Tuning a minibinder against a GrpB family protein

The target is a GrpB family protein from Pseudomonadota. Its site combines a long loop near the N-terminus, the faces of several strands, and helices toward the C-terminus.

Target sequence: MINQKEIMAHYIVDPQDSYFVHGTPPIETVEVVAYNLSWPKIYAKVALSIENELGSSVLKIDHIGSTAIPGIAAKPVIDIDLTVADPADEESYVSALENLGFQLIVREPRFHEHRLFHLAKPRVNLHVFGPDCPETIRHLLFRDWLRQSEEDCQIYANAKLEAVEGCNVDIEKYHENKKNVVHEIYRRIFQYLGYFDSENV

Starting binder, 78 residues: MTYQEAARVIYEYFDKILSGEEASREEAERLKRRALRTAKSAEELLELFEELGKEHPDQAEIFKRLKERVLREQFFDF

Every structure and binding outcome here is a computed estimate, not a measurement. Changes are always made to the binder, and each trial builds on the baseline, the best design so far.

Q: Choose one label for Gln4 to Tyr with Leu71 to Met: beneficial, detrimental, or neutral.

A: Detrimental, by prediction, so the baseline stays. Gln4 in helix 1 hydrogen bonds to target Glu172, while Leu71 in helix 4 rests against target Phe20, Thr24 and Ile27. The variant cannot be placed reliably, and either change could be responsible.

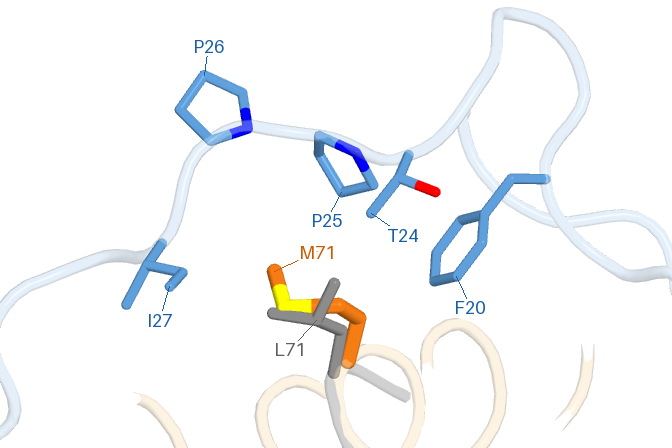
Leu71 to Met near target Phe20, Thr24 and Ile27, with the old side chain gray, the new one orange and target residues blue. Dashes in these pictures mark polar contacts in a single prediction; a bond that most other predictions lack is treated as absent in the text.

Q: How should Glu68 to Trp with Gln74 to Arg rank against the baseline?

A: Below it in predicted binding. In helix 4, Glu68 lies against target Tyr19 and Phe20, and Gln74 hydrogen bonds to the backbone of target Pro26 and Glu28. Larger side chains may fit this loop poorly, though no dependable pose emerges to show it.

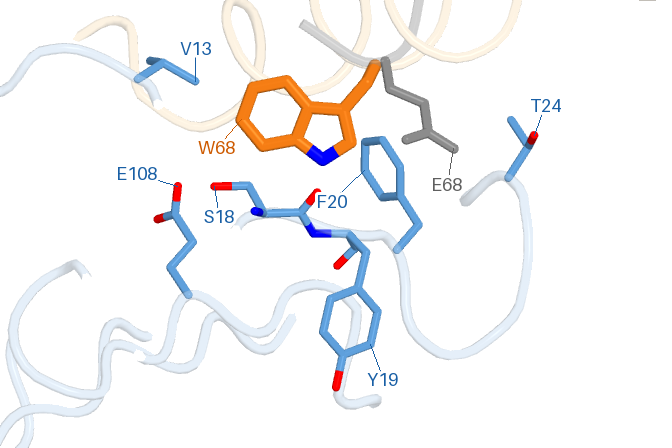
Glu68 to Trp beside target Tyr19 and Phe20.

Q: Is the interaction likely to be reinforced by Gln4 to Lys, Ala42 to Asp and Leu71 to Arg?

A: No, it is predicted to be undermined, and its geometry becomes uncertain. Ala42 in helix 3 grazes target Ile27, which binder Leu71 also contacts. Charges plausibly suit this largely nonpolar patch poorly, and Gln4's hydrogen bond is also at risk.

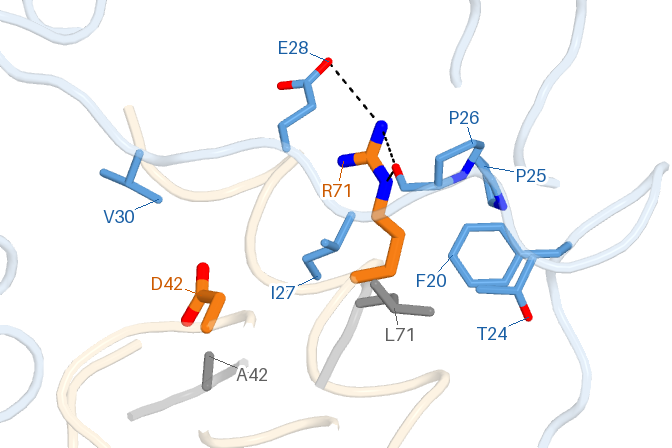
Leu71 to Arg and Ala42 to Asp around target Phe20 and Ile27.

Q: Assess whether Glu43 to Asp, Leu71 to Met and Phe75 to Val together gain or lose affinity.

A: They are expected to lose affinity. Glu43 in helix 3 leans on target Ile27, as Leu71 does, and Phe75 in helix 4 nestles among target Phe20, Pro25, Ile105 and Leu116. Valine may underfill that hydrophobic pocket, but the variant's contacts are unresolved.

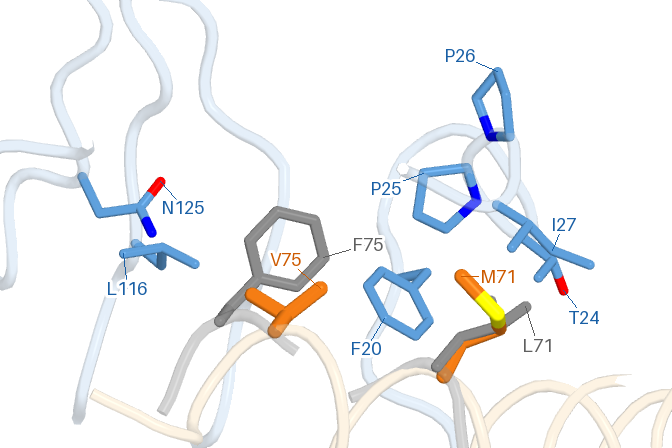
Phe75 to Val and Leu71 to Met near target Phe20, Pro25, Ile27 and Leu116.

Q: Judge His56 to Tyr with Phe76 to Ser: does binding drop?

A: No, predicted binding climbs sharply, and both loop changes enter the baseline. Position 56 has no lasting target contact before or after. Phe76 lies against target Phe111, His114 and His127, contacts that serine gives up. Elsewhere, binder Met1 and Val9 reach target Val13, while binder Asp77 loses its salt bridge to target Lys178. These exchanges do not readily explain the gain, and neither change can be credited alone.

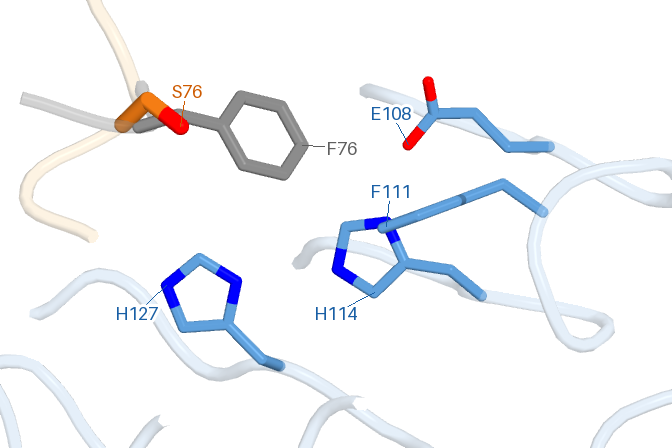
Phe76 to Ser beside target Phe111, His114 and His127.

Q: Is Arg8 to Ser with Phe75 to Tyr beneficial, detrimental, or neutral?

A: Strongly detrimental in the prediction. Arg8 in helix 1 brushes target Ile12 and Val13, which serine does not. Tyr75 keeps target Phe20 and Leu116 but loses Pro25 and Ile105. Either the shorter side chain at 8 or the altered pocket fit could matter.

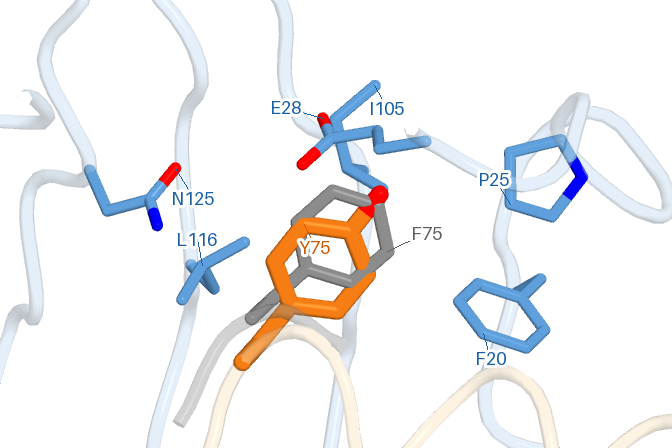
Phe75 to Tyr among target Phe20, Pro25, Ile105 and Leu116.

Q: Where does Tyr3 to Phe with Arg8 to Gln rank against the baseline?

A: Far below it in modelled binding. Tyr3 in helix 1 contacts target Ile171, Glu172 and His175, whereas phenylalanine, lacking the hydroxyl, retains only Ile171. Gln8 makes no lasting contact. This trial and the previous one both remove Arg8, suggesting that it matters despite its light touch, though neither isolates it.

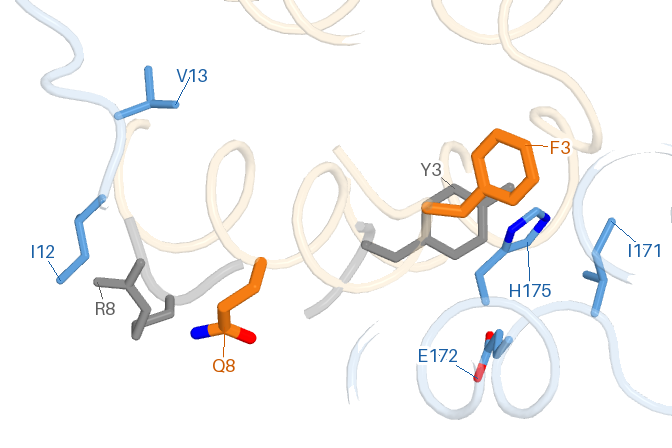
Tyr3 to Phe and Arg8 to Gln with target Ile12, Val13, Ile171 and His175.

Q: Are Leu71 to Gln and Gln74 to Val likely to reinforce the interaction?

A: No, they are predicted to undermine it severely, leaving no trustworthy pose. Glutamine brings a polar amide to the patch around target Phe20, Pro25 and Ile27, while valine's side chain cannot hydrogen bond to the target backbone. Both mismatches may contribute.

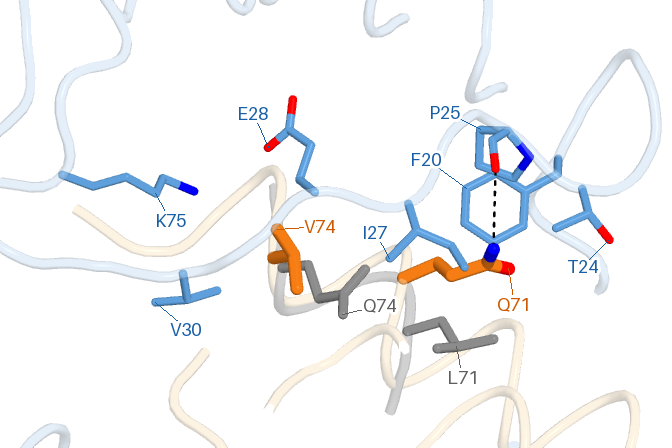
Leu71 to Gln and Gln74 to Val near target Phe20, Pro25, Ile27 and Glu28.

Q: Assess whether Lys40 to Asn, Phe75 to Tyr and Phe78 to Ile raise or lower affinity.

A: They are expected to lower it. Loop residue 40 loses its glancing contact with target Ile171 and His175. Terminal residue 78 trades target His139 for Val182 and a backbone hydrogen bond to target Lys178. Tyr75 keeps the pocket contacts, but the binder shifts and its Tyr3 leaves target Glu172 and His175, so the cost may lie outside the pocket.

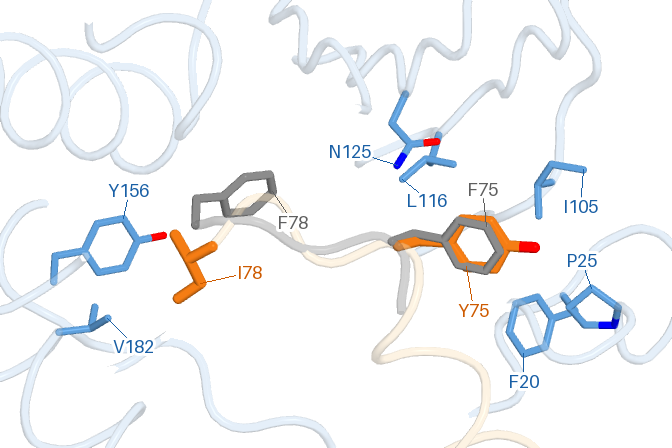
Phe75 to Tyr and Phe78 to Ile with target Phe20, Leu116, Tyr156 and Val182.

Q: Judge Tyr13 to Asp with Gln74 to Met: does binding drop?

A: Yes, computed binding drops steeply, and the binder's placement is unclear. Tyr13 in helix 1 only skims target Pro15. Methionine lacks the amide that ties Gln74 to the target loop, a plausible cause, although the new charge at 13 may also hurt.

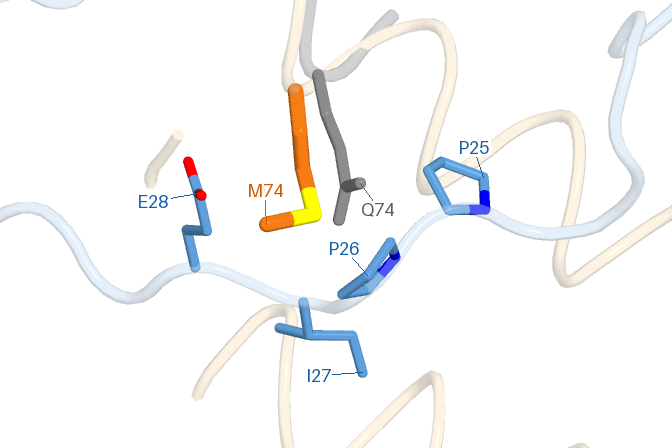
Gln74 to Met beside target Pro26, Ile27 and Glu28.

Q: Label Thr2 to Ser, Ile62 to Ala and Arg69 to Leu together: beneficial, detrimental, or neutral.

A: Predicted to be very detrimental. Near the binder's N-terminus, Thr2 touches target Lys179. In helix 4, Ile62 meets target Pro15, and Arg69 stretches along target Tyr11, Val13 and Tyr19. All three replacements are shorter and may lose that packing, but no reliable pose confirms this.

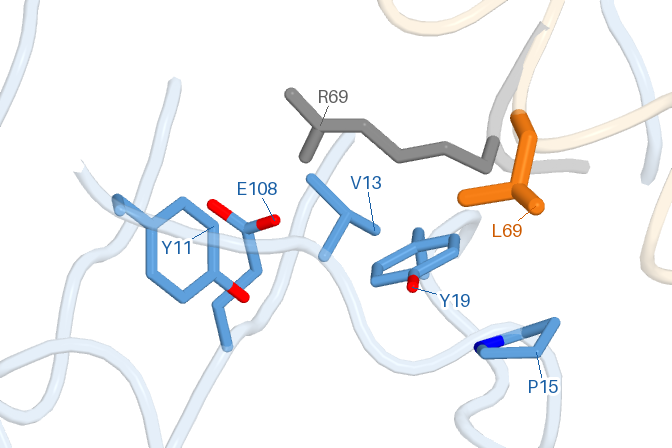
Arg69 to Leu near target Tyr11, Val13 and Tyr19.

Q: How should the variant with Lys16 to Leu, Ile62 to Ala and Phe75 to Tyr rank?

A: Above the baseline in predicted binding, so all three changes carry forward. In helix 1, Leu16 reaches target Pro15, where lysine had no stable partner, while Ala62 lets go of that proline. Tyr75 preserves the pocket contacts. The binder shifts, gaining a backbone hydrogen bond from Met1 to target Glu28, a salt bridge from Glu5 to target Lys75, and packing of Tyr11 against target Ile171. Leucine plausibly suits the nonpolar proline ring, but its contribution is not isolated.

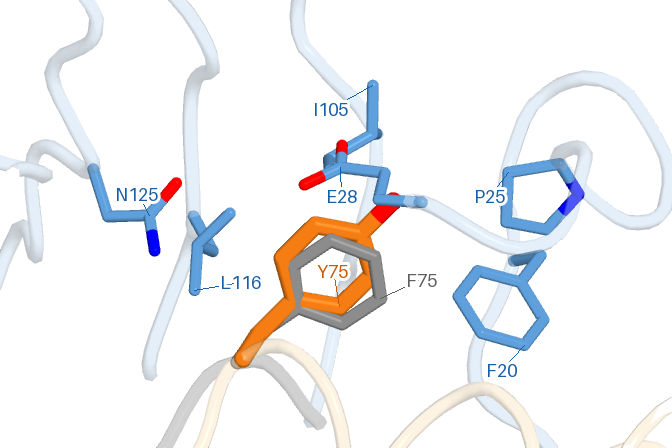
Phe75 to Tyr with target Phe20, Pro25, Ile105 and Leu116.

Q: Is the interaction likely to be reinforced by Gln4 to Lys with Phe49 to Leu?

A: No, it is predicted to be greatly undermined, with no convincing bound arrangement. Gln4 now hydrogen bonds through its backbone to target His175, which lysine could also do. Phe49 in helix 3 has no regular target contact, so shrinking it may disturb the binder's own fold.

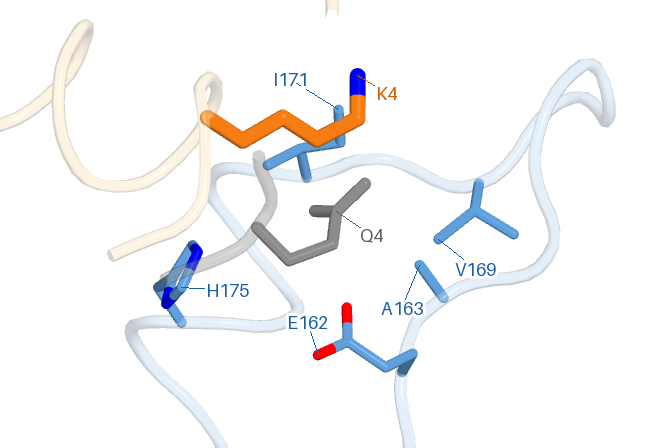
Gln4 to Lys, laid onto the baseline's pose, near target Glu162, Ala163 and His175.

Q: Assess whether affinity rises or falls with Gln4 to Lys, Tyr13 to Asn and Ile17 to Val.

A: It is expected to fall. Lys4 finds hydrogen bonds to the backbone of target Glu162 and Glu165. Farther along helix 1, however, Asn13 abandons tyrosine's contact with target Val13, and Val17 only grazes target Pro15. Binder Arg69 also loses its hydrogen bond to target Tyr19. Losses along this loop may outweigh the new bonds.

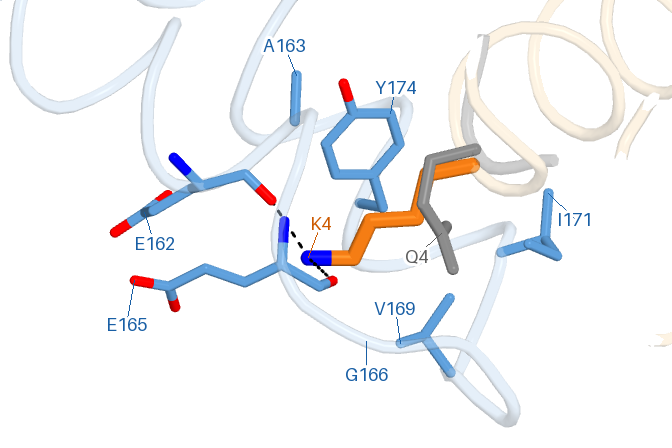
Gln4 to Lys among target Glu162, Glu165, Val169 and Tyr174.

Q: Judge Arg69 to Ile, Gln74 to Met and Tyr75 to Val: does binding drop?

A: Yes, modelled binding drops heavily, and no pose is credible. Helix 4 gives up the groups that hydrogen bond to target Tyr19, Pro26 and Glu28, along with its pocket-filling ring. Their separate costs are unknown.

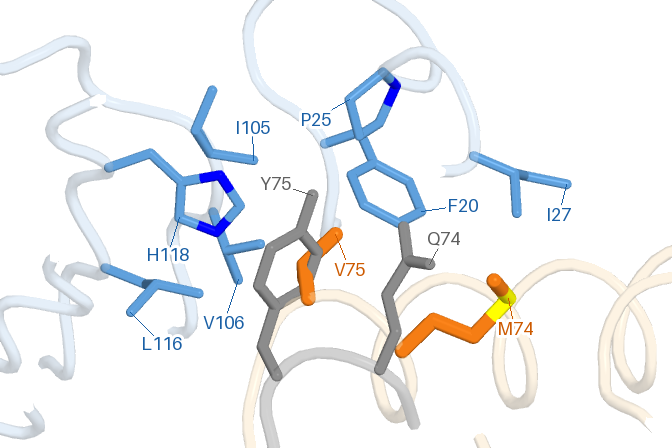
Tyr75 to Val and Gln74 to Met near target Phe20, Pro25, Ile27 and Leu116.

Q: Choose one label for Ile17 to Val with Gln59 to Leu: beneficial, detrimental, or neutral.

A: Beneficial, by prediction, and both changes join the baseline. Val17 touches target Pro15 more lightly than isoleucine does, and position 59 in helix 4 has no consistent target contact either way. Binder Tyr3 gains contact with target Ile171, but the contacts offer no clear explanation. Val17 also appears in a losing trial, so its companions seem to matter.

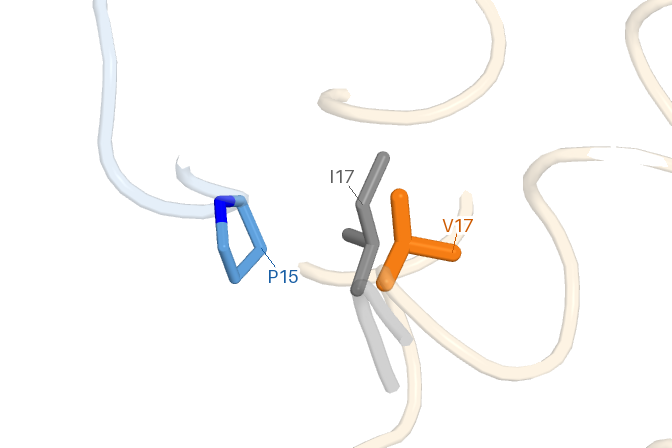
Ile17 to Val beside target Pro15.

Q: Where does the variant with Thr2 to Val, Glu12 to Ala and Gln74 to Arg rank?

A: Far below the baseline in predicted binding, with its placement in doubt. Thr2 now hydrogen bonds to the backbone of target Val164, which valine's side chain cannot do. Glu12 in helix 1 merely brushes target His175. Arginine can donate hydrogen bonds but may be too long to stand in for Gln74.

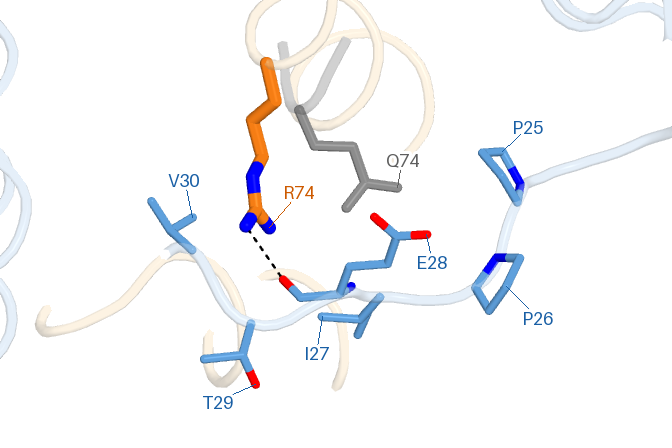
Gln74 to Arg beside target Pro26, Ile27 and Glu28.

The best design overall comes from trial 16 and is predicted to bind far better than the start, with a confidently modelled interface. It carries Lys16 to Leu, Ile17 to Val, His56 to Tyr, Gln59 to Leu, Ile62 to Ala, Phe75 to Tyr and Phe76 to Ser.

Final sequence: MTYQEAARVIYEYFDLVLSGEEASREEAERLKRRALRTAKSAEELLELFEELGKEYPDLAEAFKRLKERVLREQYSDF

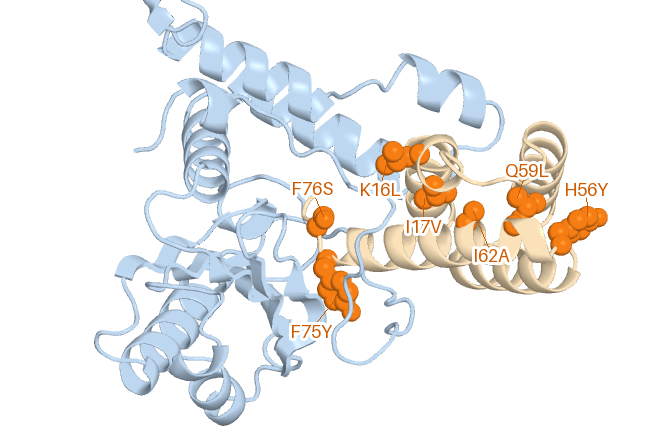
The whole final complex, with the target pale blue, the binder pale orange and side chains that differ from the start as orange spheres.

The predictions favor a binder anchored by helix 4, although every trial combines changes and each preference is therefore an inference. They favor leucine at 71 against target Phe20 and Ile27, glutamine at 74 for the backbone of target Pro26 and Glu28, and phenylalanine or tyrosine at 75 in the pocket lined by target Ile105 and Leu116. Arginine at 69 adds reach and a hydrogen bond to target Tyr19.

Support comes from the binder's N-terminal end and helix 1, with Tyr13 and Leu16 covering the nonpolar patch at target Val13 and Pro15, Tyr3 and Tyr11 against target Ile171, and acidic Glu5 paired with target Lys75. Position 76 needs no aromatic ring, at least alongside Tyr56. The predictions disfavor variants that put polar or charged groups at 71, replace Gln74, shrink the ring at 75, or remove Arg8, Tyr13 or Arg69.